# Reading nanobody mutations against a cystatin domain

The target is a cystatin domain-containing protein from Pentapetalae.

Target sequence: MESGDTGGVTVHSAILIKAKERYLTGGHEPGWKAVPTNDPEVQDAANHAVKSIQKRSNSLSPYELLEVLLAKAKVIEDYARFELLVKLRRGIKEEKFRVEVNKYIEGKFFLNQFEQDHS

Starting nanobody, numbered sequentially along the chain: QWQLVESGGGLVQAGGSLRLSCTASGFTVSNALMGWYRQTAGNEREWVAFINTYDNTIYADSVEGRFTISRDNAKNTVYLQMNSLKPEDTAVYYCAARRSFHSPDDPDFYWGQGTPVTVSS

A model of the two together, with the target as the first chain:
């Protein structure tokens, strides 16, 4: 894990950097791309979403992230937008949520929207 | 149909303040991601601020500490309070609303017509 210790890692998203590089070299225009669910940025986005959903909840049982089932990302100007399907546990219930999370180049996350997935 | 109407733009001296308004129709602003963008001639729209459905806010670095986004649900209106204005804040300001991710074929944002802001030195 030494590859990222100096290359803009302090304030930049790896997904943002890769998407901008592809765009600037004349590749395909940015669009939604599938991302591995175990990607560290995906996991960080999912954890931020769970924390934000917990803050909105009046439940005494905390939400726990069980699994990211699907992940895709898109570069929007200077941030990455993640759309994730996450499985959460609250007490004895398992619930699925679709979450949309931005990651900004400074490293901050922001939960845009979430909605329970009943499928 | 979702519609957004901005108002409150104008000419202001550097160091001054201005409050922009965005009134929505066709949806309730508390149920959408709401935000502001700005644009200068020949450039892409630049993100300024967002407010989500539970009142959390986030700002571009260039405006953080000077601009405040807020929402008045009774008036179905979102505001951008702009303080300590600089000439580089001169732009057309656009209100933006994002539909839920369940509408993947919709545009990323619905936009208002824009309200011009000029900050003179």
């Amino acid at each position: 894990m030494e590859s990222g210790d100096t290359g803009g890692v302090t304030v930049h998203s790896a997904i943002l950097i890769k998407a901008k590089e592809r765009y600037l070299t004349g590749g395909h225009e940015p669009g939604w791309k599938a991302v591995p669910t175990n990607d560290p940025e995906v996991q960080d986005a999912a954890n931020h979403a769970v924390k934000s959903i917990q803050k909105r909840s009046n439940s005494l049982s905390p939400y726990e992230l069980l699994e990211v089932l699907l992940a895709k990302a898109k570069v929007i100007e200077d941030y990455a937008r993640f759309e994730l399907l996450v499985k959460l546990r609250r007490g004895i219930k398992e619930e699925k949520f679709r979450v949309e999370v931005n990651k900004y180049i400074e490293g901050k996350f922001f939960l845009n929207q979430f909605e329970q997935d009943h499928s | 149909q979702w519609q957004l109407v901005e108002s409150g733009g104008g000419l202001v001296q550097a160091g001054g303040s201005l409050r922009l308004s965005c009134t929505a129709s066709g949806f309730t602003v508390s149920n959408a991601l709401m935000g502001w963008y700005r644009q200068t001639a020949g450039n892409e729209r630049e993100w300024v601020a967002f407010i989500n459905t539970y009142d959390n806010t986030i700002y571009a670095d260039s405006v953080e500490g000077r601009f405040t986004i807020s929402r008045d649900n009774a008036k179905n209106t979102v505001y951008l309070q702009m303080n300590s204005l600089k000439p580089e804040d001169t732009a057309v300001y656009y209100c933006a609303a994002r539909r839920s991710f369940h509408s993947p074929d919709d545009p990323d944002f619905y936009w208002g017509q824009g309200t011009p802001v000029t900050v003179s030195s």

All structures and binding effects here come from computation, not measurement.

## 1. p.Asn52Asp

Would p.Asn52Asp hurt how this nanobody sticks to the target? Yes, it's predicted to hurt. In the starting design, our first template, Asn52 of the binder's CDR2 rests against target Phe110 and hydrogen-bonds to the backbone of target Leu111. The mutant cannot be placed reliably, but aspartate lacks the amide's hydrogen-bond donor, which may explain the loss.

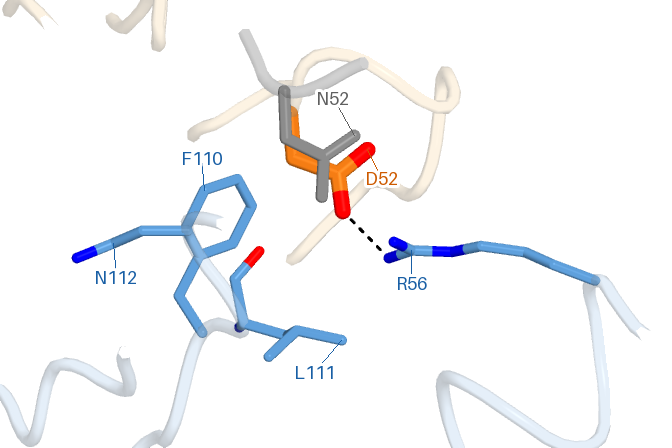
Binder p.Asn52Asp, with the old side chain gray, the new one orange, and target Phe110, Leu111 and Asn112 blue. Each close-up shows one of several predicted models, with close polar atoms joined by dashes; the text follows the consensus of the predictions, so the two can differ.

## 2. p.Arg99His

Is the p.Arg99His design a poorer binder than the template? No, it is modelled as about equivalent, and the template stays. Binder Arg99, in CDR3, hydrogen-bonds to target Gln113 through its own backbone, while histidine only grazes that residue. The arginine side chain seems to contribute little.

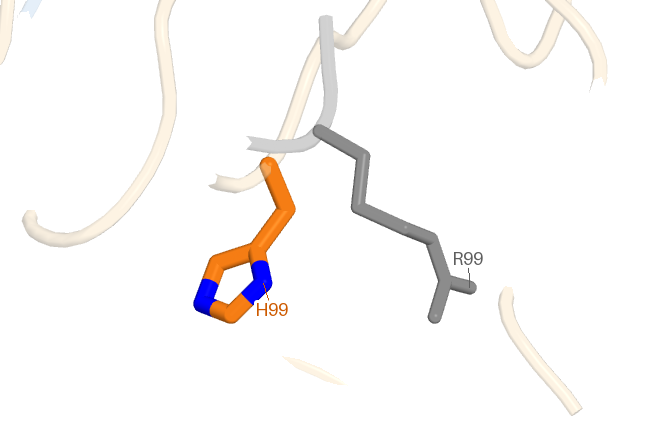
Binder p.Arg99His, with no target residue near enough to draw.

## 3. p.Phe109Val

Which way does binding move with p.Phe109Val? Downward: predicted binding deteriorates. Binder Phe109, in CDR3, only brushes target Tyr79 and Arg81, and the valine design has no dependable bound model. Such light contacts do not explain the loss.

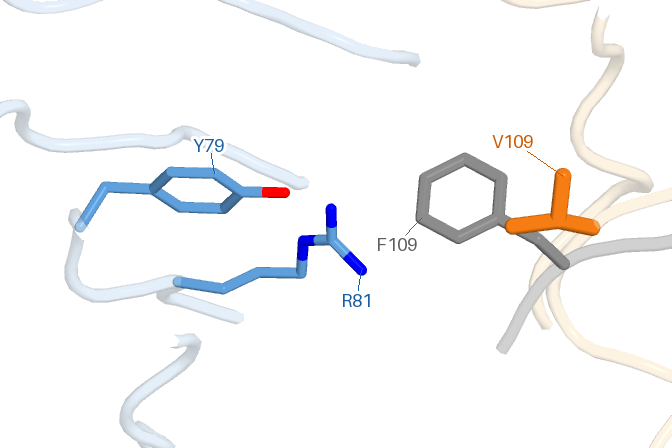
Binder p.Phe109Val beside target Tyr79 and Arg81.

## 4. p.Phe50Tyr

Would p.Phe50Tyr make the binder better? Probably not; it looks worse in the prediction. Binder Phe50, in CDR2, lies against target Tyr79 and Phe110. How the mutant sits is uncertain, but this aromatic patch may have little room for an added hydroxyl.

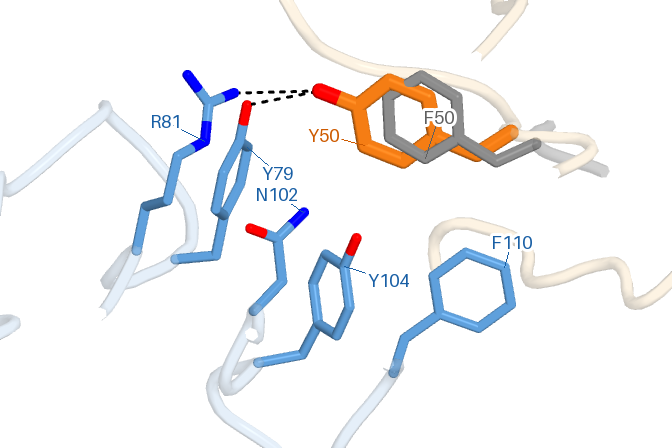
Binder p.Phe50Tyr among target Tyr79, Tyr104 and Phe110.

## 5. p.Tyr54Asp

Should p.Tyr54Asp count as a gain-of-binding mutation? No, it is expected to lose binding. Binder Tyr54, in CDR2, leans on target Arg56 and Phe114, whereas the aspartate design finds no convincing placement. A short carboxylate presumably cannot replace the ring's broad surface, even with an arginine nearby.

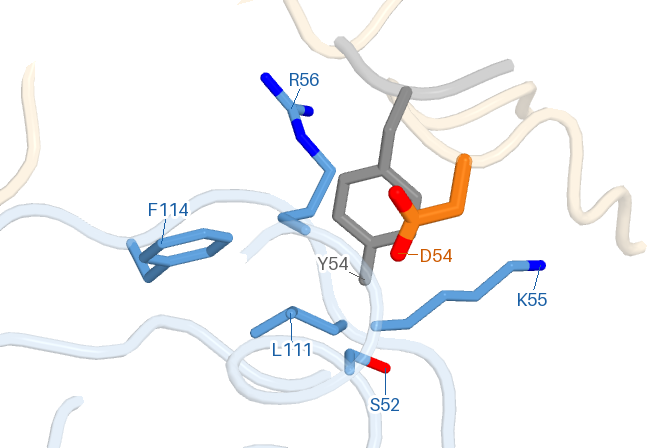
Binder p.Tyr54Asp near target Lys55, Arg56 and Phe114.

## 6. p.Leu33Ser

Would p.Leu33Ser weaken the nanobody's hold? Yes, that is the prediction. Binder Leu33, in CDR1, sits against target Asn112. The serine complex is too uncertain to read, though a small polar side chain would plausibly leave that surface uncovered.

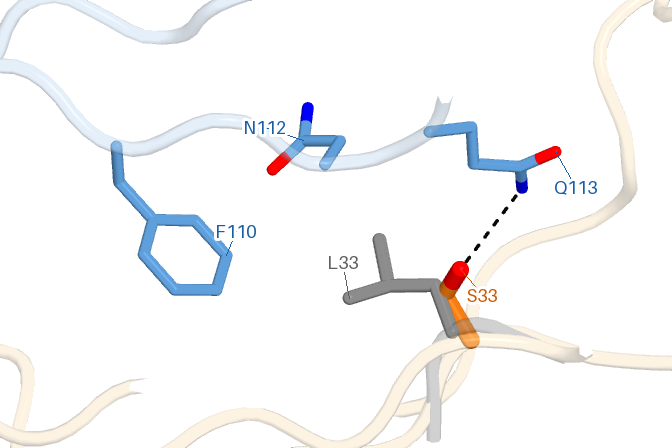
Binder p.Leu33Ser with target Phe110, Asn112 and Gln113.

## 7. p.Ile58Val

Is the p.Ile58Val design a poorer binder than the template? Yes, it is computed to be poorer. Binder Ile58, in CDR2, touches the rings of target Tyr104 and Phe110. No trustworthy arrangement emerges for valine, which is one carbon smaller and may fill that space less well. The starting design is still the template.

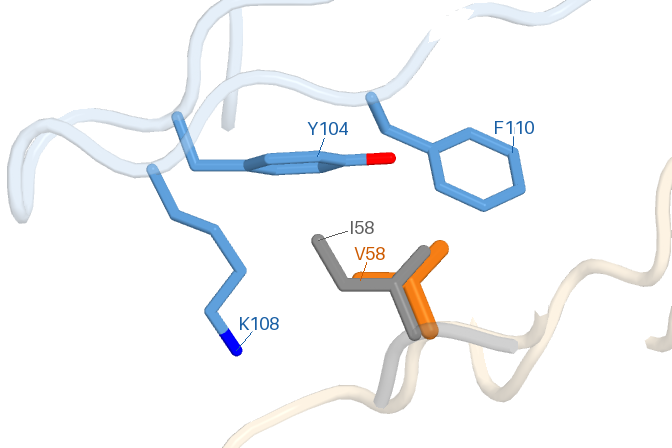
Binder p.Ile58Val facing target Tyr104, Lys108 and Phe110.

## 8. p.Asn56Asp

In which direction does p.Asn56Asp shift binding? Upward: predicted binding improves greatly. Binder Asn56, in CDR2, rests on target Phe110. Aspartate keeps that contact and adds a salt bridge to the target's Arg56, on a helix, while binder Ile58 now reaches target Lys108.

The likely advantage is a complementary charge delivered with almost no change of shape. This design becomes the template.

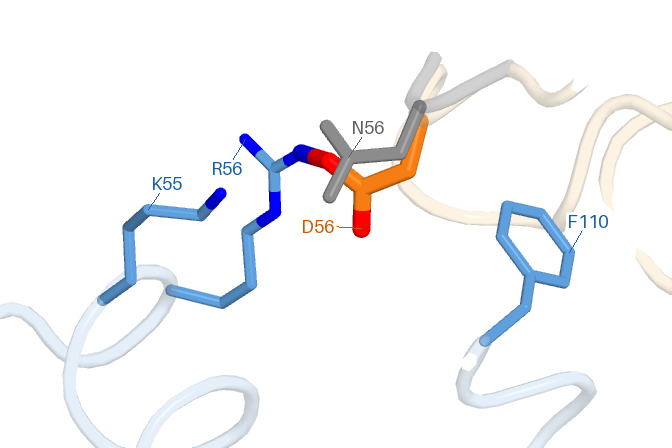
Binder p.Asn56Asp beside target Lys55, Arg56 and Phe110.

## 9. p.His102Trp

Would p.His102Trp improve the binder? Probably not; modelled binding looks worse. In the template, binder His102 of CDR3 lies against target Arg98, and tryptophan does the same. The larger ring finds no new partner, and the contacts leave the decline unexplained.

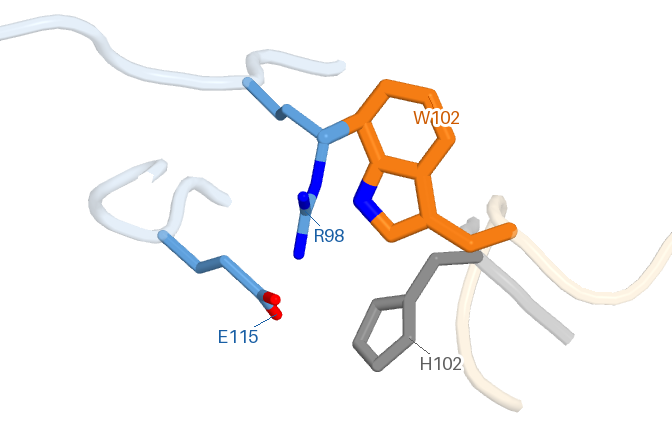
Binder p.His102Trp near target Arg98 and Glu115.

## 10. p.Ile58Lys

Should p.Ile58Lys be considered a gain-of-binding mutation? No, it is predicted to lose binding. Lysine keeps isoleucine's contacts with target Tyr104 and Phe110 and forms a salt bridge to target Glu106, but no longer touches target Lys108. Binder Asp61 also loses its salt bridge to that lysine, and binder His102 leaves target Arg98.

A positive charge so near target Lys108 may disturb more than its new ion pair repays.

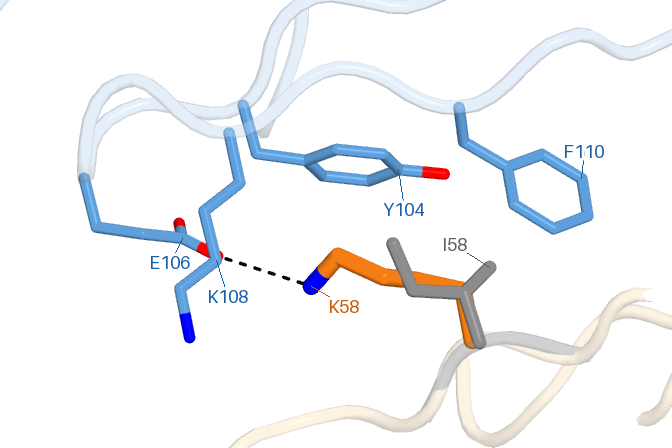
Binder p.Ile58Lys among target Tyr104, Glu106, Lys108 and Phe110.

## 11. p.Phe50Val

Would p.Phe50Val hurt how the binder sticks? No, it is actually predicted to help. Valine gives up phenylalanine's contact with target Tyr79 but stays against target Phe110. In CDR3, binder Phe101 gains contact with target Phe114, while binder His102 parts from target Arg98.

Since tyrosine fares worse here and valine better, a compact hydrophobic side chain may let the two surfaces settle together more comfortably. The template now carries Val50 alongside Asp56.

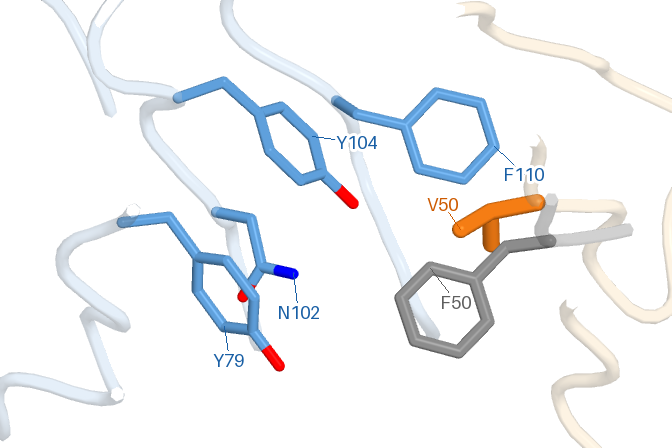
Binder p.Phe50Val with target Tyr79, Tyr104 and Phe110.

## 12. p.Ile58Leu

Is the p.Ile58Leu design a poorer binder than this template? No, it is predicted to be roughly equivalent. Leucine touches target Tyr104, Lys108 and Phe110, as isoleucine does, and binder Asp61 adds a backbone hydrogen bond to target Glu106 without evident benefit. Matching size and hydrophobicity seem to suffice. The template keeps isoleucine.

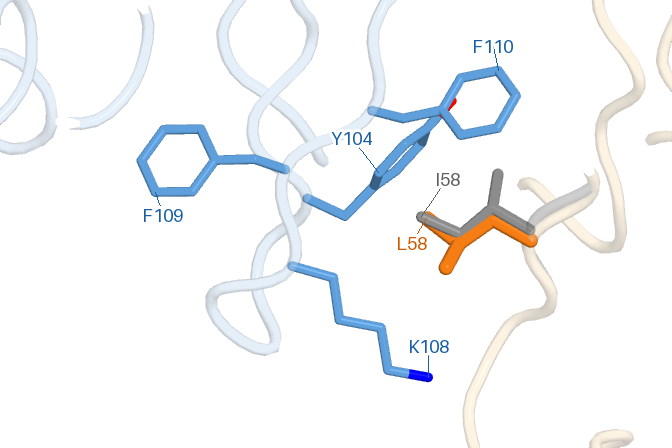
Binder p.Ile58Leu beside target Tyr104, Lys108 and Phe110.

## 13. p.Asp56Ala

Which way does binding go with p.Asp56Ala? Downward: computed binding deteriorates sharply. Alanine still touches target Phe110, but the salt bridge to target Arg56 disappears. Binder Tyr54 also loses its hydrogen bond to the backbone of target Phe114, and a backbone hydrogen bond gained between binder Arg99 and target Gln113 does not compensate.

Asparagine, alanine and aspartate all reach target Phe110, so the negative charge is probably what sets aspartate apart.

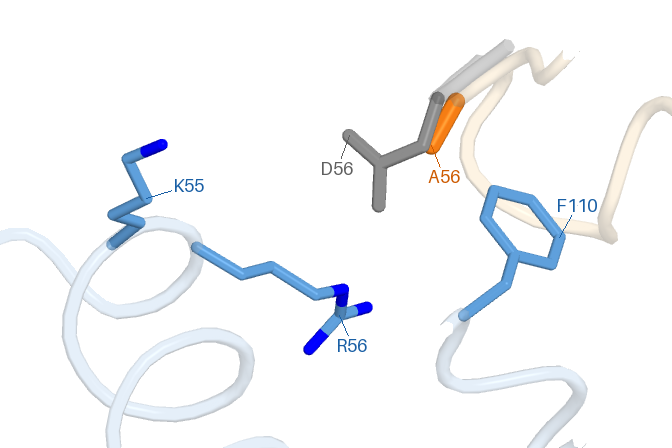
Binder p.Asp56Ala near target Lys55, Arg56 and Phe110.

## 14. p.Asp108Asn

Would p.Asp108Asn make a better binder? Probably not; the prediction looks worse. Binder Asp108, in CDR3, forms a salt bridge with target Arg81, whereas asparagine makes no lasting contact with the target. Binder His102 picks up packing and a hydrogen bond with target Arg98, apparently too little to offset the missing charge.

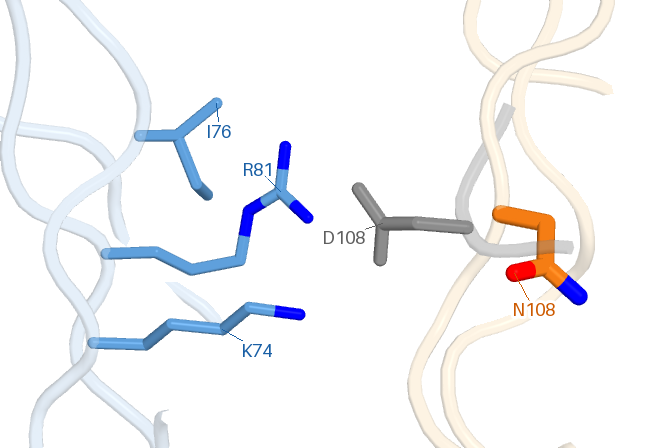
Binder p.Asp108Asn with target Lys74, Ile76 and Arg81.

## 15. p.Ile58Tyr

Does p.Ile58Tyr qualify as a gain-of-binding mutation? No, it loses binding in the model. Tyrosine retains the contacts with target Tyr104, Lys108 and Phe110, and binder Asn52 gains one with target Asn112. However, target Lys108 loses its salt bridges to binder Asp61 and Glu64, and its hydrogen bond to the backbone of binder Tyr59. The bulky ring plausibly pushes this polar network apart.

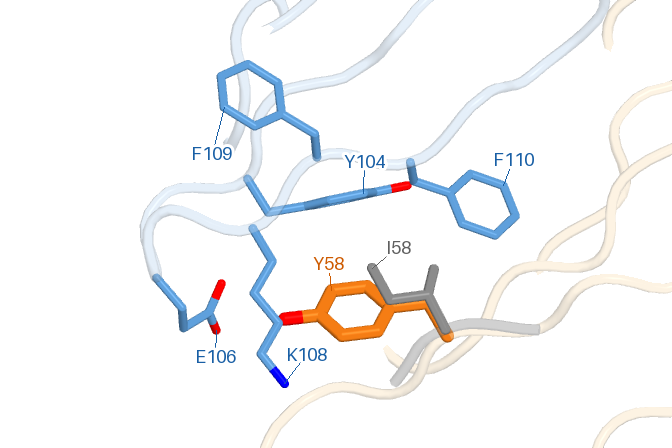
Binder p.Ile58Tyr among target Tyr104, Glu106, Lys108 and Phe110.

## 16. p.Ser100Pro

Would p.Ser100Pro hurt the binder's grip? No, it is expected to help. Binder Ser100, in CDR3, hydrogen-bonds to target Gln113. Proline exchanges that bond for close contact with both Glu100 and Gln113 on the target's strands.

Its ring may fit this surface better, and may also steady the loop by restricting the backbone. Pro100 joins the template.

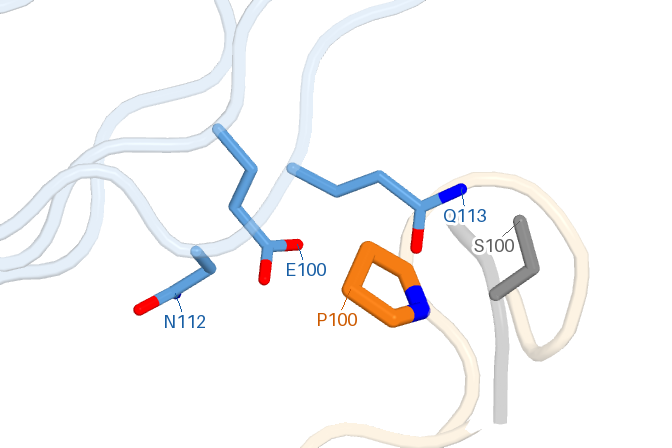
Binder p.Ser100Pro facing target Glu100, Asn112 and Gln113.

## 17. p.Ile58Leu

With Pro100 in place, does p.Ile58Leu give a poorer binder than the template? No, predicted binding is again about the same. Leucine preserves the contacts with target Tyr104, Lys108 and Phe110. Binder Asp61 gains a backbone hydrogen bond to target Glu106, while binder Glu44 leaves target Glu77 and binder His102 loses its hydrogen bond to target Glu115. These shifts bring no clear net effect, and isoleucine stays.

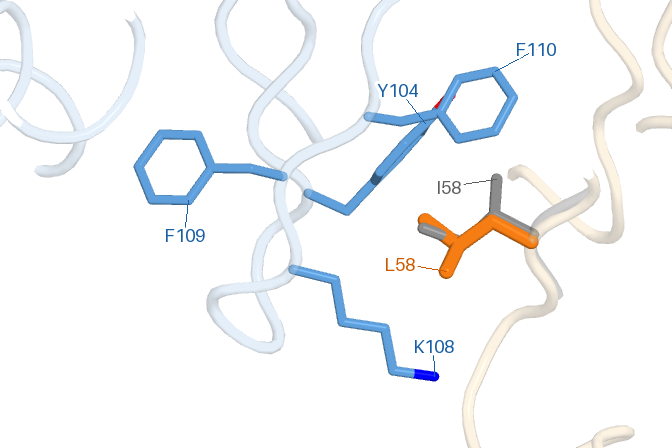
Binder p.Ile58Leu with target Tyr104, Lys108, Phe109 and Phe110.

## What does this target want from a binder?

The best design is p.Phe50Val/p.Asn56Asp/p.Ser100Pro. It is predicted to bind far better than the starting nanobody, and its interface is modelled with confidence.

Final sequence: QWQLVESGGGLVQAGGSLRLSCTASGFTVSNALMGWYRQTAGNEREWVAVINTYDDTIYADSVEGRFTISRDNAKNTVYLQMNSLKPEDTAVYYCAARRPFHSPDDPDFYWGQGTPVTVSS

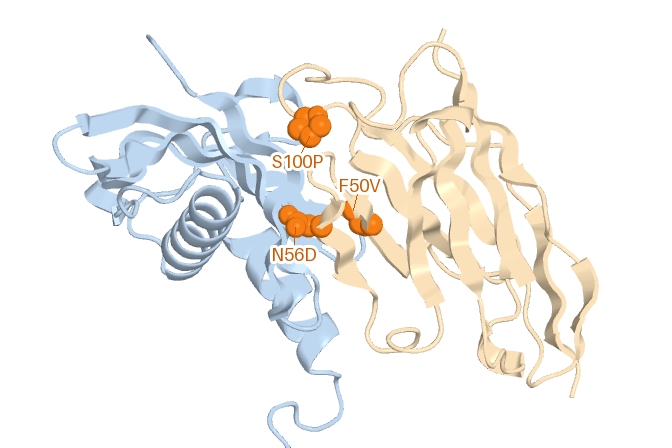
The whole final complex, with the target pale blue, the binder pale orange and the side chains of p.Phe50Val/p.Asn56Asp/p.Ser100Pro as orange spheres.

Above all, the predictions favor aspartate at binder position 56, opposite target Arg56. They also favor a negative charge at binder position 108, which pairs with target Lys74 and Arg81 in the final model.

Around target Phe110, they favor carefully sized hydrophobic side chains on the binder: valine at 50, and isoleucine or leucine at 58, leaving target Lys108 free to pair with binder Asp61 and Glu64. Binder Leu33, Asn52, Tyr54, His102 and Phe109 each outperform the one replacement tried. In CDR3, proline is preferred at 100, and 99 tolerates histidine. Binder Phe101 lies broadly across the target's strands, although no mutation tests its importance.

On the binder, the predictions argue against neutralizing 56 or 108, enlarging 50 or 102, shrinking 33 or 109, and placing valine, lysine or tyrosine at 58. They also disfavor aspartate at 52 and 54: negative charge appears to help where it meets a positive partner without sacrificing an existing contact.